The starting design was an 83-residue helical minibinder set against a MarR family winged helix-turn-helix transcriptional regulator from Geothrix.

Target sequence: MSLDLILQLHRATHRVGLFLAAWEPPLGVNQAEAHILAFLAQAGPSPIGAVHRAFAHKRSTLTGVLDRLEAKGWLAREAHPEDRRSTMLRLTPKGVKQATRVKEALAALGQALAEELSPHALAATSRCLEALEHAAERAGGGD

Starting binder sequence: SKLALMQAYYKVTVAVAENLSIEEIIKLIEKEAKKAKDAGDYEAYKAYKKVLDIFKAAAKEAEANGSEDEIYDLIEKHYEQNR

This is the structural model for those sequences.
Amino acid sequence: MSLDLILQLHRATHRVGLFLAAWEPPLGVNQAEAHILAFLAQAGPSPIGAVHRAFAHKRSTLTGVLDRLEAKGWLAREAHPEDRRSTMLRLTPKGVKQATRVKEALAALGQALAEELSPHALAATSRCLEALEHAAERAGGGD
Amino acid sequence: SKLALMQAYYKVTVAVAENLSIEEIIKLIEKEAKKAKDAGDYEAYKAYKKVLDIFKAAAKEAEANGSEDEIYDLIEKHYEQNR
């Protein structure tokens, strides 16, 4: 039962990736890039630590995604105004335009899901995802 | 402050990405500056005044170049030069 749910989650995540990859005109991003663009578009300028906490990426993985977004001209790094040892991340104007397209694609999927599920089922799904995150943190870290 | 400038610039980047006209964006920045001044928020007021200057310079250069798409790069260029 619990193994089947974990495998189902993996398949569902993969299908979301396929959905984004099929978007027209092409988004030109992988799933990790898409999520970070969407996060920054919603949050605005953010310290790198906030992004790291929001996505649970390994630091090297996050750095690679940020480097690619910066190379595309969508992301800029600035010294944190109050802690120069910290980095602020912001979207450029091109980055906000691209993130808007990504958010549009994710919103289309979310709308399609909302047509199939009641608000109660959506809330229950959210609680299940939160429980899975907590279980993974407890089992993996012991912290 | 630099944080206030980043936040003001973000509002402009959103407006540009939403395809507001140059005039609409200028009015938006002026409205935000007035709102900040009326609220006594000097840091936000100064930030919007600076972003207004940055945006106007970029818009003037984009107009001279005859390319609407250059506005994205030109705004970022002027922001980086003046932040």

The binder met the target with helices 1 and 4. Along helix 1, M6 and Y10 lay against the loop carrying target P45, Y9 and T13 against target P93, and A17 against target V96 and K97. Helix 4 and the tail were more polar: binder D73 paired with target K94, binder E76 and E80 with target R90, and binder R83 with target E78. All structures and binding outcomes here were predicted by computer, and none was measured.

## Step 1: T13A

Binder T13 rested on target P93. Taken alone, the T13A variant may well have bound more tightly than the starting design, and it became the best design so far. Alanine kept the contact with P93. Threonine branches right beside the backbone, so removing that branch probably eased the fit against the proline ring and suited the helix better.

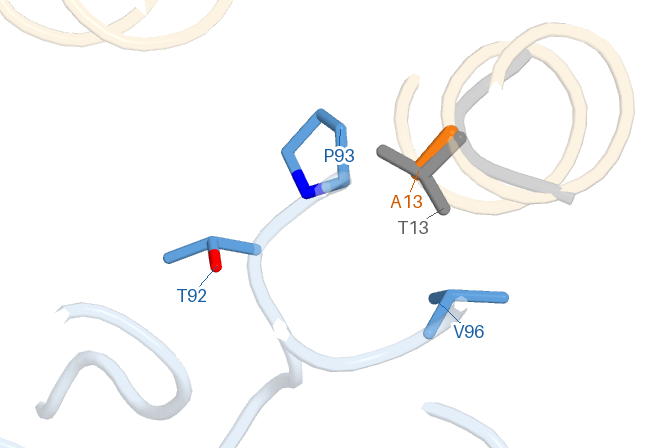
T13A near target T92, P93 and V96, with the old side chain in gray, the new one in orange and target residues in blue. Here and below, any dashes link polar atoms that lie close in one sampled model; only those that persist from model to model count as bonds in the text.

## Step 2: A17G/E76D

Binder A17 touched target V96 and K97, while binder E76 formed a salt bridge with target R90 and leaned on T92. Against the best design so far, A17G/E76D was predicted to give a far poorer binder and was dropped. The variant could not be placed on the target with confidence. Glycine removes a packing methyl and loosens helices, while aspartate keeps the charge but shortens its reach; either or both could have been responsible.

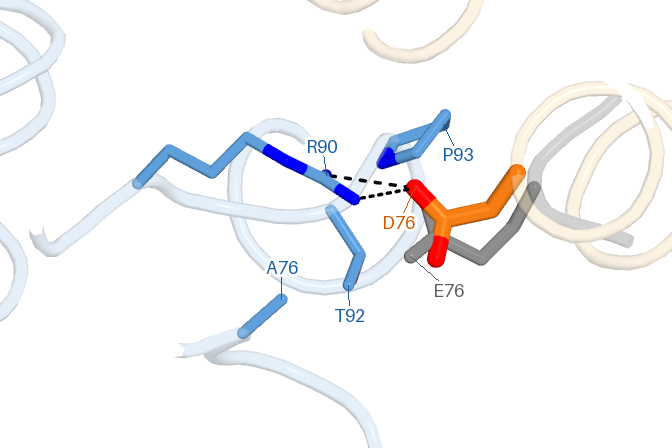
E76D with target A76, R90, T92 and P93.

## Step 3: V14E

Binder V14 only grazed target V96. Compared with the best design so far, V14E likely lost on binding and was set aside. The glutamate brushed target A41 and V96 without finding a charged partner. Holding a carboxylate beside these nonpolar side chains plausibly cost it water and offered nothing in return.

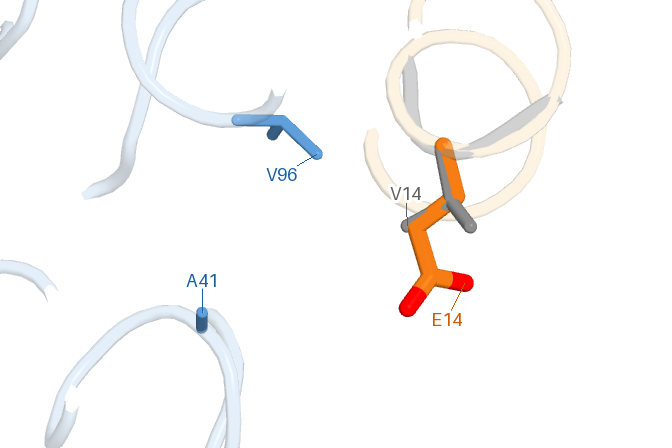
V14E beside target A41 and V96.

## Step 4: I75V/E76K

Binder I75 made glancing contact with target P93, and binder E76 paired with target R90 and lay against T92. The I75V/E76K variant was expected to be much less able to bind than the best design so far, and was discarded. No reliable pose emerged. Lysine would put a positive charge opposite R90, making it the natural suspect, although the smaller valine was not tested separately.

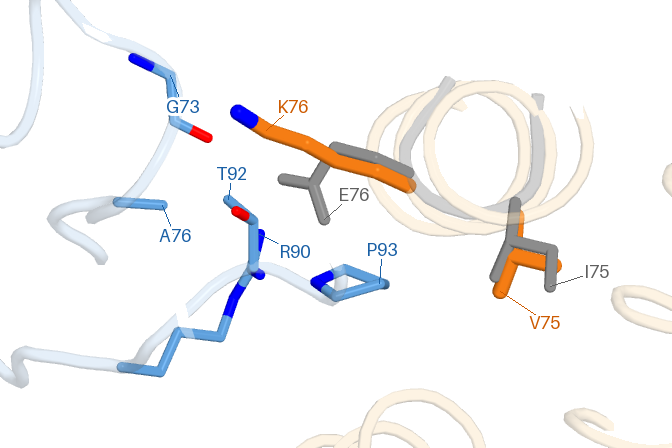
I75V/E76K laid onto the earlier design's pose, with target R90, T92 and P93.

## Step 5: Q7N

Binder Q7 had no lasting contact with the target. By itself, Q7N may well have bound about as tightly as the best design so far, and it was not kept. Asparagine just reached target P45. Exchanging one amide for a shorter one at the rim apparently mattered little.

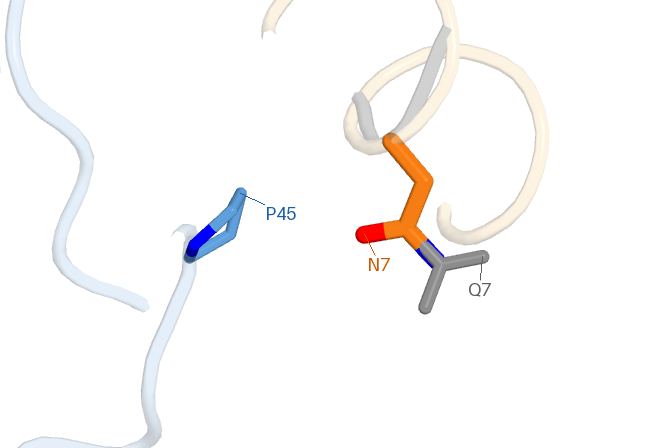
Q7N next to target P45.

## Step 6: A17E

Binder A17 nestled against target V96 and K97. A17E was predicted to leave a much poorer binder than the best design so far and was rejected. Glutamate touched both residues and reached target T100, while binder A13 picked up target V96 and binder I75 settled on target P93. Yet no salt bridge formed with K97. A large, charged side chain probably fitted badly in a space suited to a methyl group, a reminder that added contacts need not be favorable.

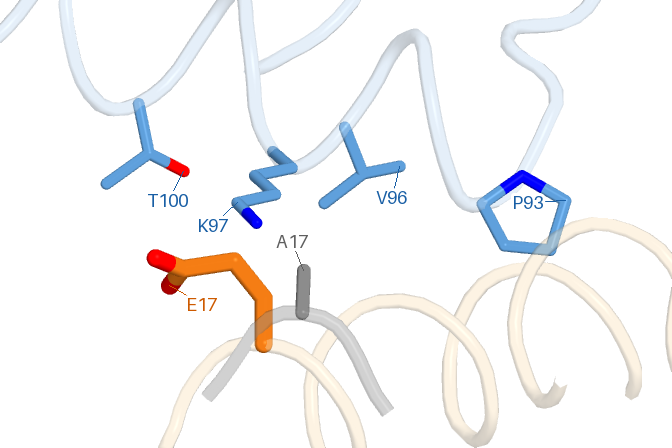
A17E among target P93, V96, K97 and T100.

## Step 7: A13N/Y72L

Binder A13 sat on target P93, and binder Y72 spread across target P93, K94 and K97. A13N/Y72L likely tied with the best design so far on binding, so neither substitution was retained. Asparagine touched P93 and V96, and leucine kept P93 and K94 but gave up K97. Binder I75 gained contact with target P93, while binder Y9 left target R90. Position 13 seemed to have room for a modest side chain lacking threonine's early branch, though the two substitutions could have offset each other.

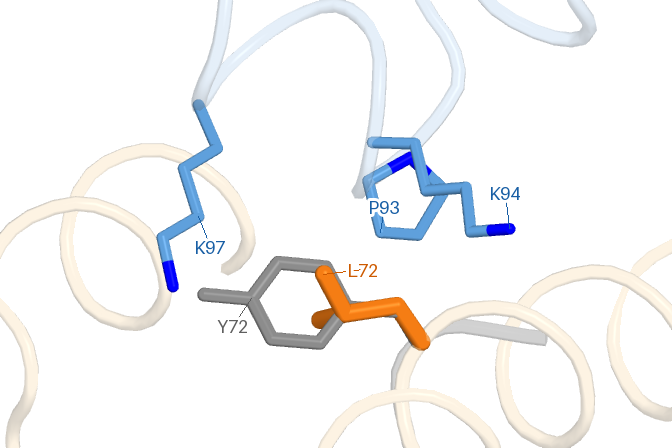
Y72L with target P93, K94 and K97.

## Step 8: Y10H

Binder Y10 hydrogen-bonded to the backbone of target A41 and lay against A41, G44, P45 and V96. The Y10H variant was expected to be better able to bind and took over as the best design so far. Histidine kept the hydrogen bond and all those neighbors except V96. Meanwhile, binder A13 came to rest on target V96, and binder I75 on target P93. The smaller ring may have let the helices seat more snugly while still satisfying the target's backbone.

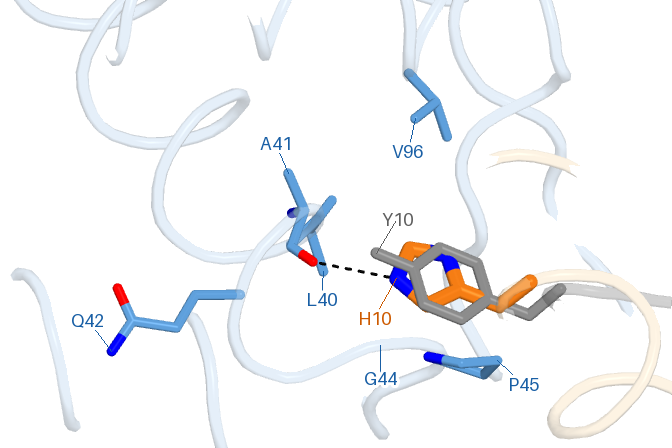
Y10H with target L40, A41, G44, P45 and V96.

## Step 9: Q7N/Y9F

Binder Q7 now skimmed target P45, and binder Y9 lay on target P93. Together, Q7N/Y9F may well have bound as tightly as the best design so far, which stayed in place. Both new side chains kept the old contacts. Phenylalanine is tyrosine without its hydroxyl, so the ring was presumably enough to cover the proline.

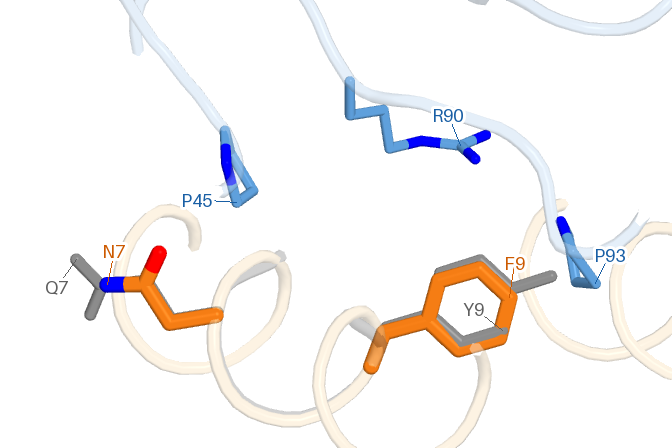
Q7N/Y9F with target P45, R90 and P93.

## Step 10: Q7N

Q7N was tried alone on the design carrying H10, where binder Q7 lightly touched target P45. It was predicted to leave binding essentially unchanged from the best design so far and was not adopted. Asparagine made the same faint contact, and binder M6 gained one with target P81. As in step 5, the length of this amide seemed unimportant.

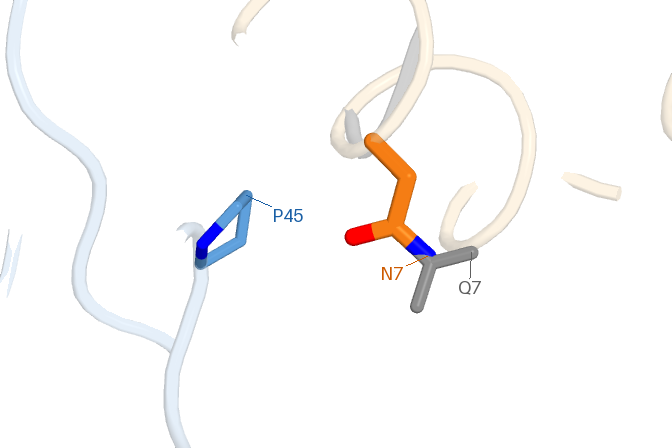
Q7N and target P45.

## Step 11: M6V

Binder M6 stretched across target P45, E78 and M88. Against the best design so far, M6V likely lost on binding, and methionine stayed. Valine touched P45 and R90 but no longer reached E78 or M88. A short, branched side chain probably could not fill the space between the target's loop and strands as flexible methionine had.

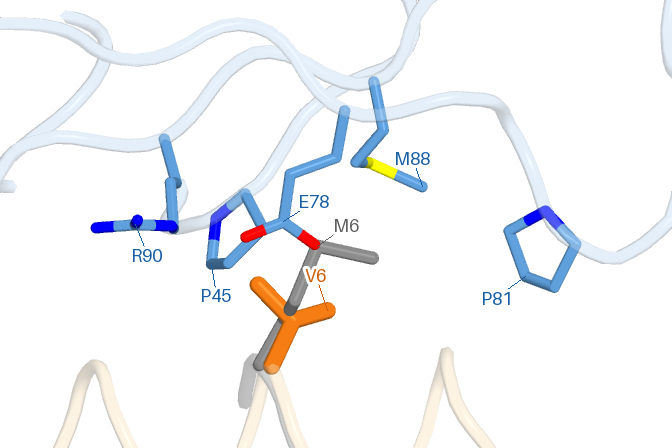
M6V among target P45, E78, P81, M88 and R90.

## Step 12: E76Y/E80P

Binder E76 and E80 both formed salt bridges with target R90. E76 also lay against target T92 and P93, while E80 sat near the like charge of target E78. E76Y/E80P was expected to be far less able to bind than the best design so far and was abandoned.

Tyrosine kept only P93, and proline made no steady contact. The binder appeared to shift: its K2 and L3 met target P81 and its Q7 hydrogen-bonded to the backbone of target P45, while its M6 left target E78 and its Y9 and A13 left target P93. Losing the charge pairing with R90 could explain the outcome, as could proline disrupting the end of helix 4.

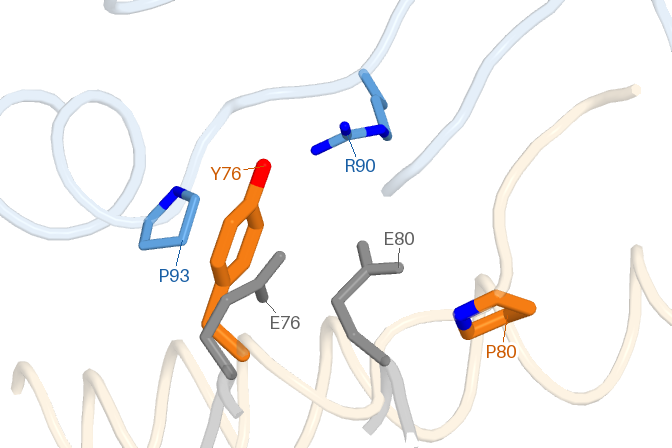
E76Y/E80P with target R90 and P93, the old binder laid onto the new pose.

## Step 13: Y72L

Binder Y72 covered target P93, K94 and K97. Taken alone, Y72L may well have bound as tightly as the best design so far, and it was not carried forward. Leucine kept those neighbors, and binder M6 gained contact with target P81. A nonpolar side chain seemed sufficient against the proline and the lysines' hydrocarbon stems.

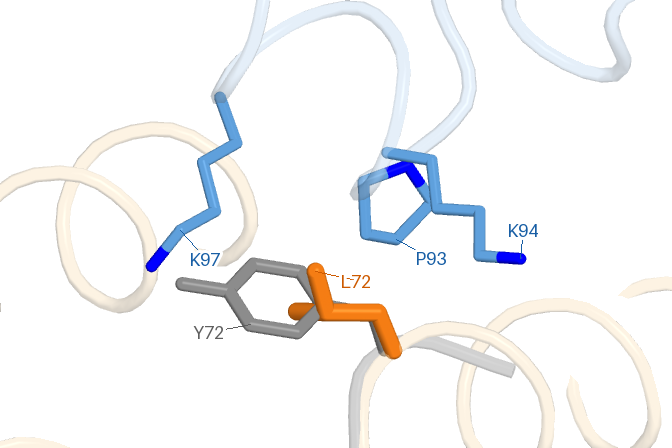
Y72L against target P93, K94 and K97.

## Step 14: R83Q

Binder R83 lay against target E78 and formed a salt bridge with it, but was also near the positive target R90. R83Q was predicted to give a binder much like the best design so far, so arginine remained. Glutamine hydrogen-bonded to E78, while binder M6, Y79 and E80 lost their interactions with that residue. Removing the charge gave up an attraction and a repulsion, which may have roughly canceled.

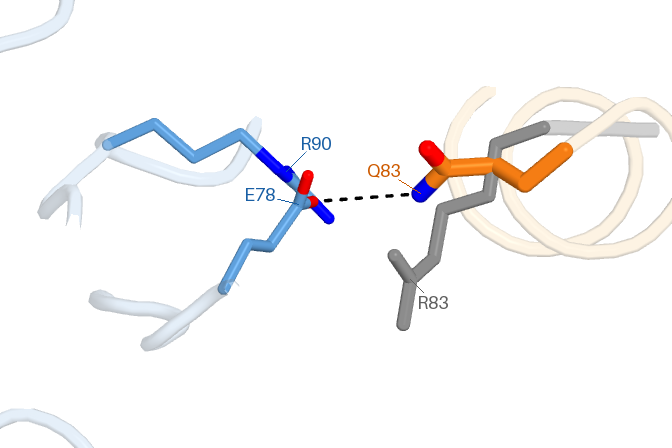
R83Q with target E78 and R90.

## Step 15: V16F/E80L

Binder V16 made no consistent target contact, and binder E80 paired with target R90 while lying close to the negative target E78. V16F/E80L likely won on binding, and the pair joined T13A and Y10H in the best design so far. Phenylalanine stayed clear of the target, and leucine only brushed R90. Binder K2 gained contact with target P81, and binder R83 stopped packing against target E78.

Leucine may have relieved repulsion from E78 while binder E76 still served R90, or phenylalanine may have steadied the binder's own fold. Neither substitution was tested alone, so the credit could not be assigned.

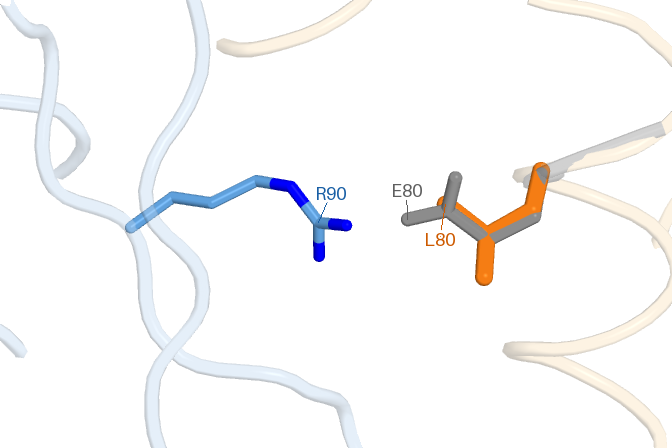
E80L beside target R90.

## Step 16: Y9F

Binder Y9 still rested on target P93. The Y9F variant was expected to be about as able to bind as the best design so far and was left out. Phenylalanine held the same contact, supporting the inference from step 9 that the hydroxyl was dispensable.

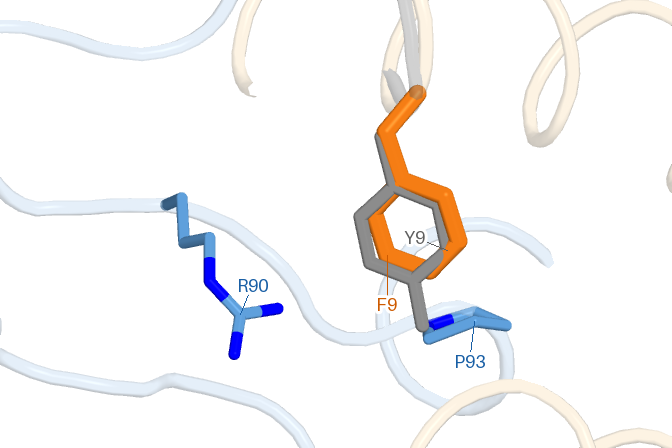
Y9F with target R90 and P93.

## Step 17: Y72L

In the design carrying F16 and L80, binder Y72 again spanned target P93, K94 and K97. On its own, Y72L may well have matched the best design so far in binding, and tyrosine was retained. Leucine lost K97, but binder E68 formed a salt bridge with that lysine and binder D69 met target K94. These flexible lysines seemed able to find other partners.

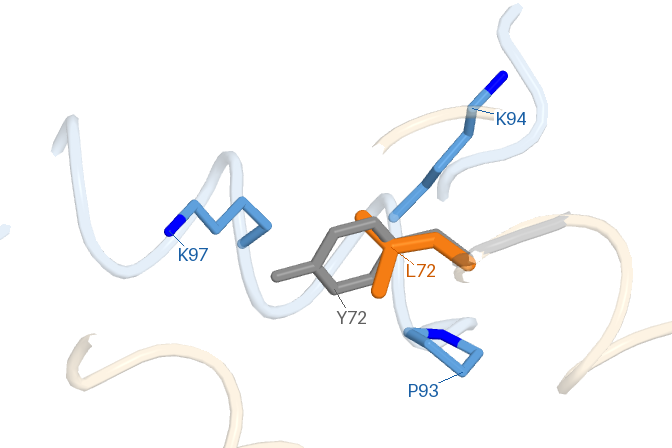
Y72L near target P93, K94 and K97.

## The final design and what the target wants

The best design overall carried Y10H/T13A/V16F/E80L. It was predicted to bind far better than the starting design, with a confidently modelled interface.

Final binder sequence: SKLALMQAYHKVAVAFAENLSIEEIIKLIEKEAKKAKDAGDYEAYKAYKKVLDIFKAAAKEAEANGSEDEIYDLIEKHYLQNR

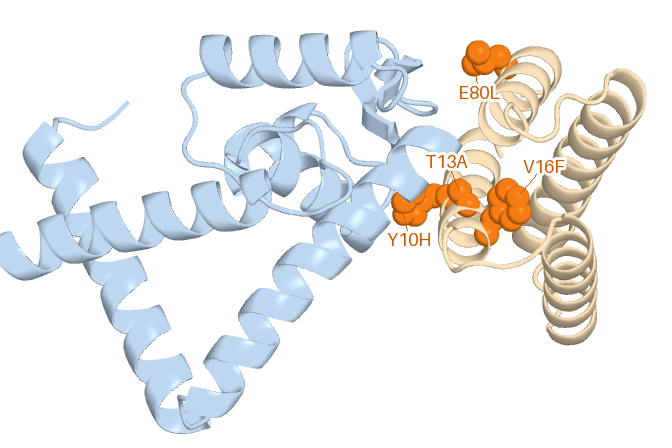
The whole final complex, with the target in pale blue, the binder in pale orange and side chains that differ from the start as orange spheres.

The predictions favored close, largely nonpolar packing around target P93 and V96. That meant alanine at binder positions 13 and 17, an aromatic ring at 9, and tyrosine or leucine at 72, with V14 and I75 alongside. Toward target P45, they favored long, flexible methionine at binder position 6 and histidine at 10, hydrogen-bonded to the backbone of target A41.

On the polar side, they favored keeping binder E76 opposite target R90: every variant replacing it fared far worse, although each carried another substitution. Binder D73 with target K94 and binder Y79 with target E78 persisted but were never tested. Binder F16 and L80 were favored as a pair, while positions 7 and 83 accepted the amides tried.

The predictions argued against glutamate at binder positions 14 and 17, beside target V96, and against shortening position 6 to valine. Glycine at 17 and proline at 80 also warranted caution, though both appeared only alongside the loss of binder E76.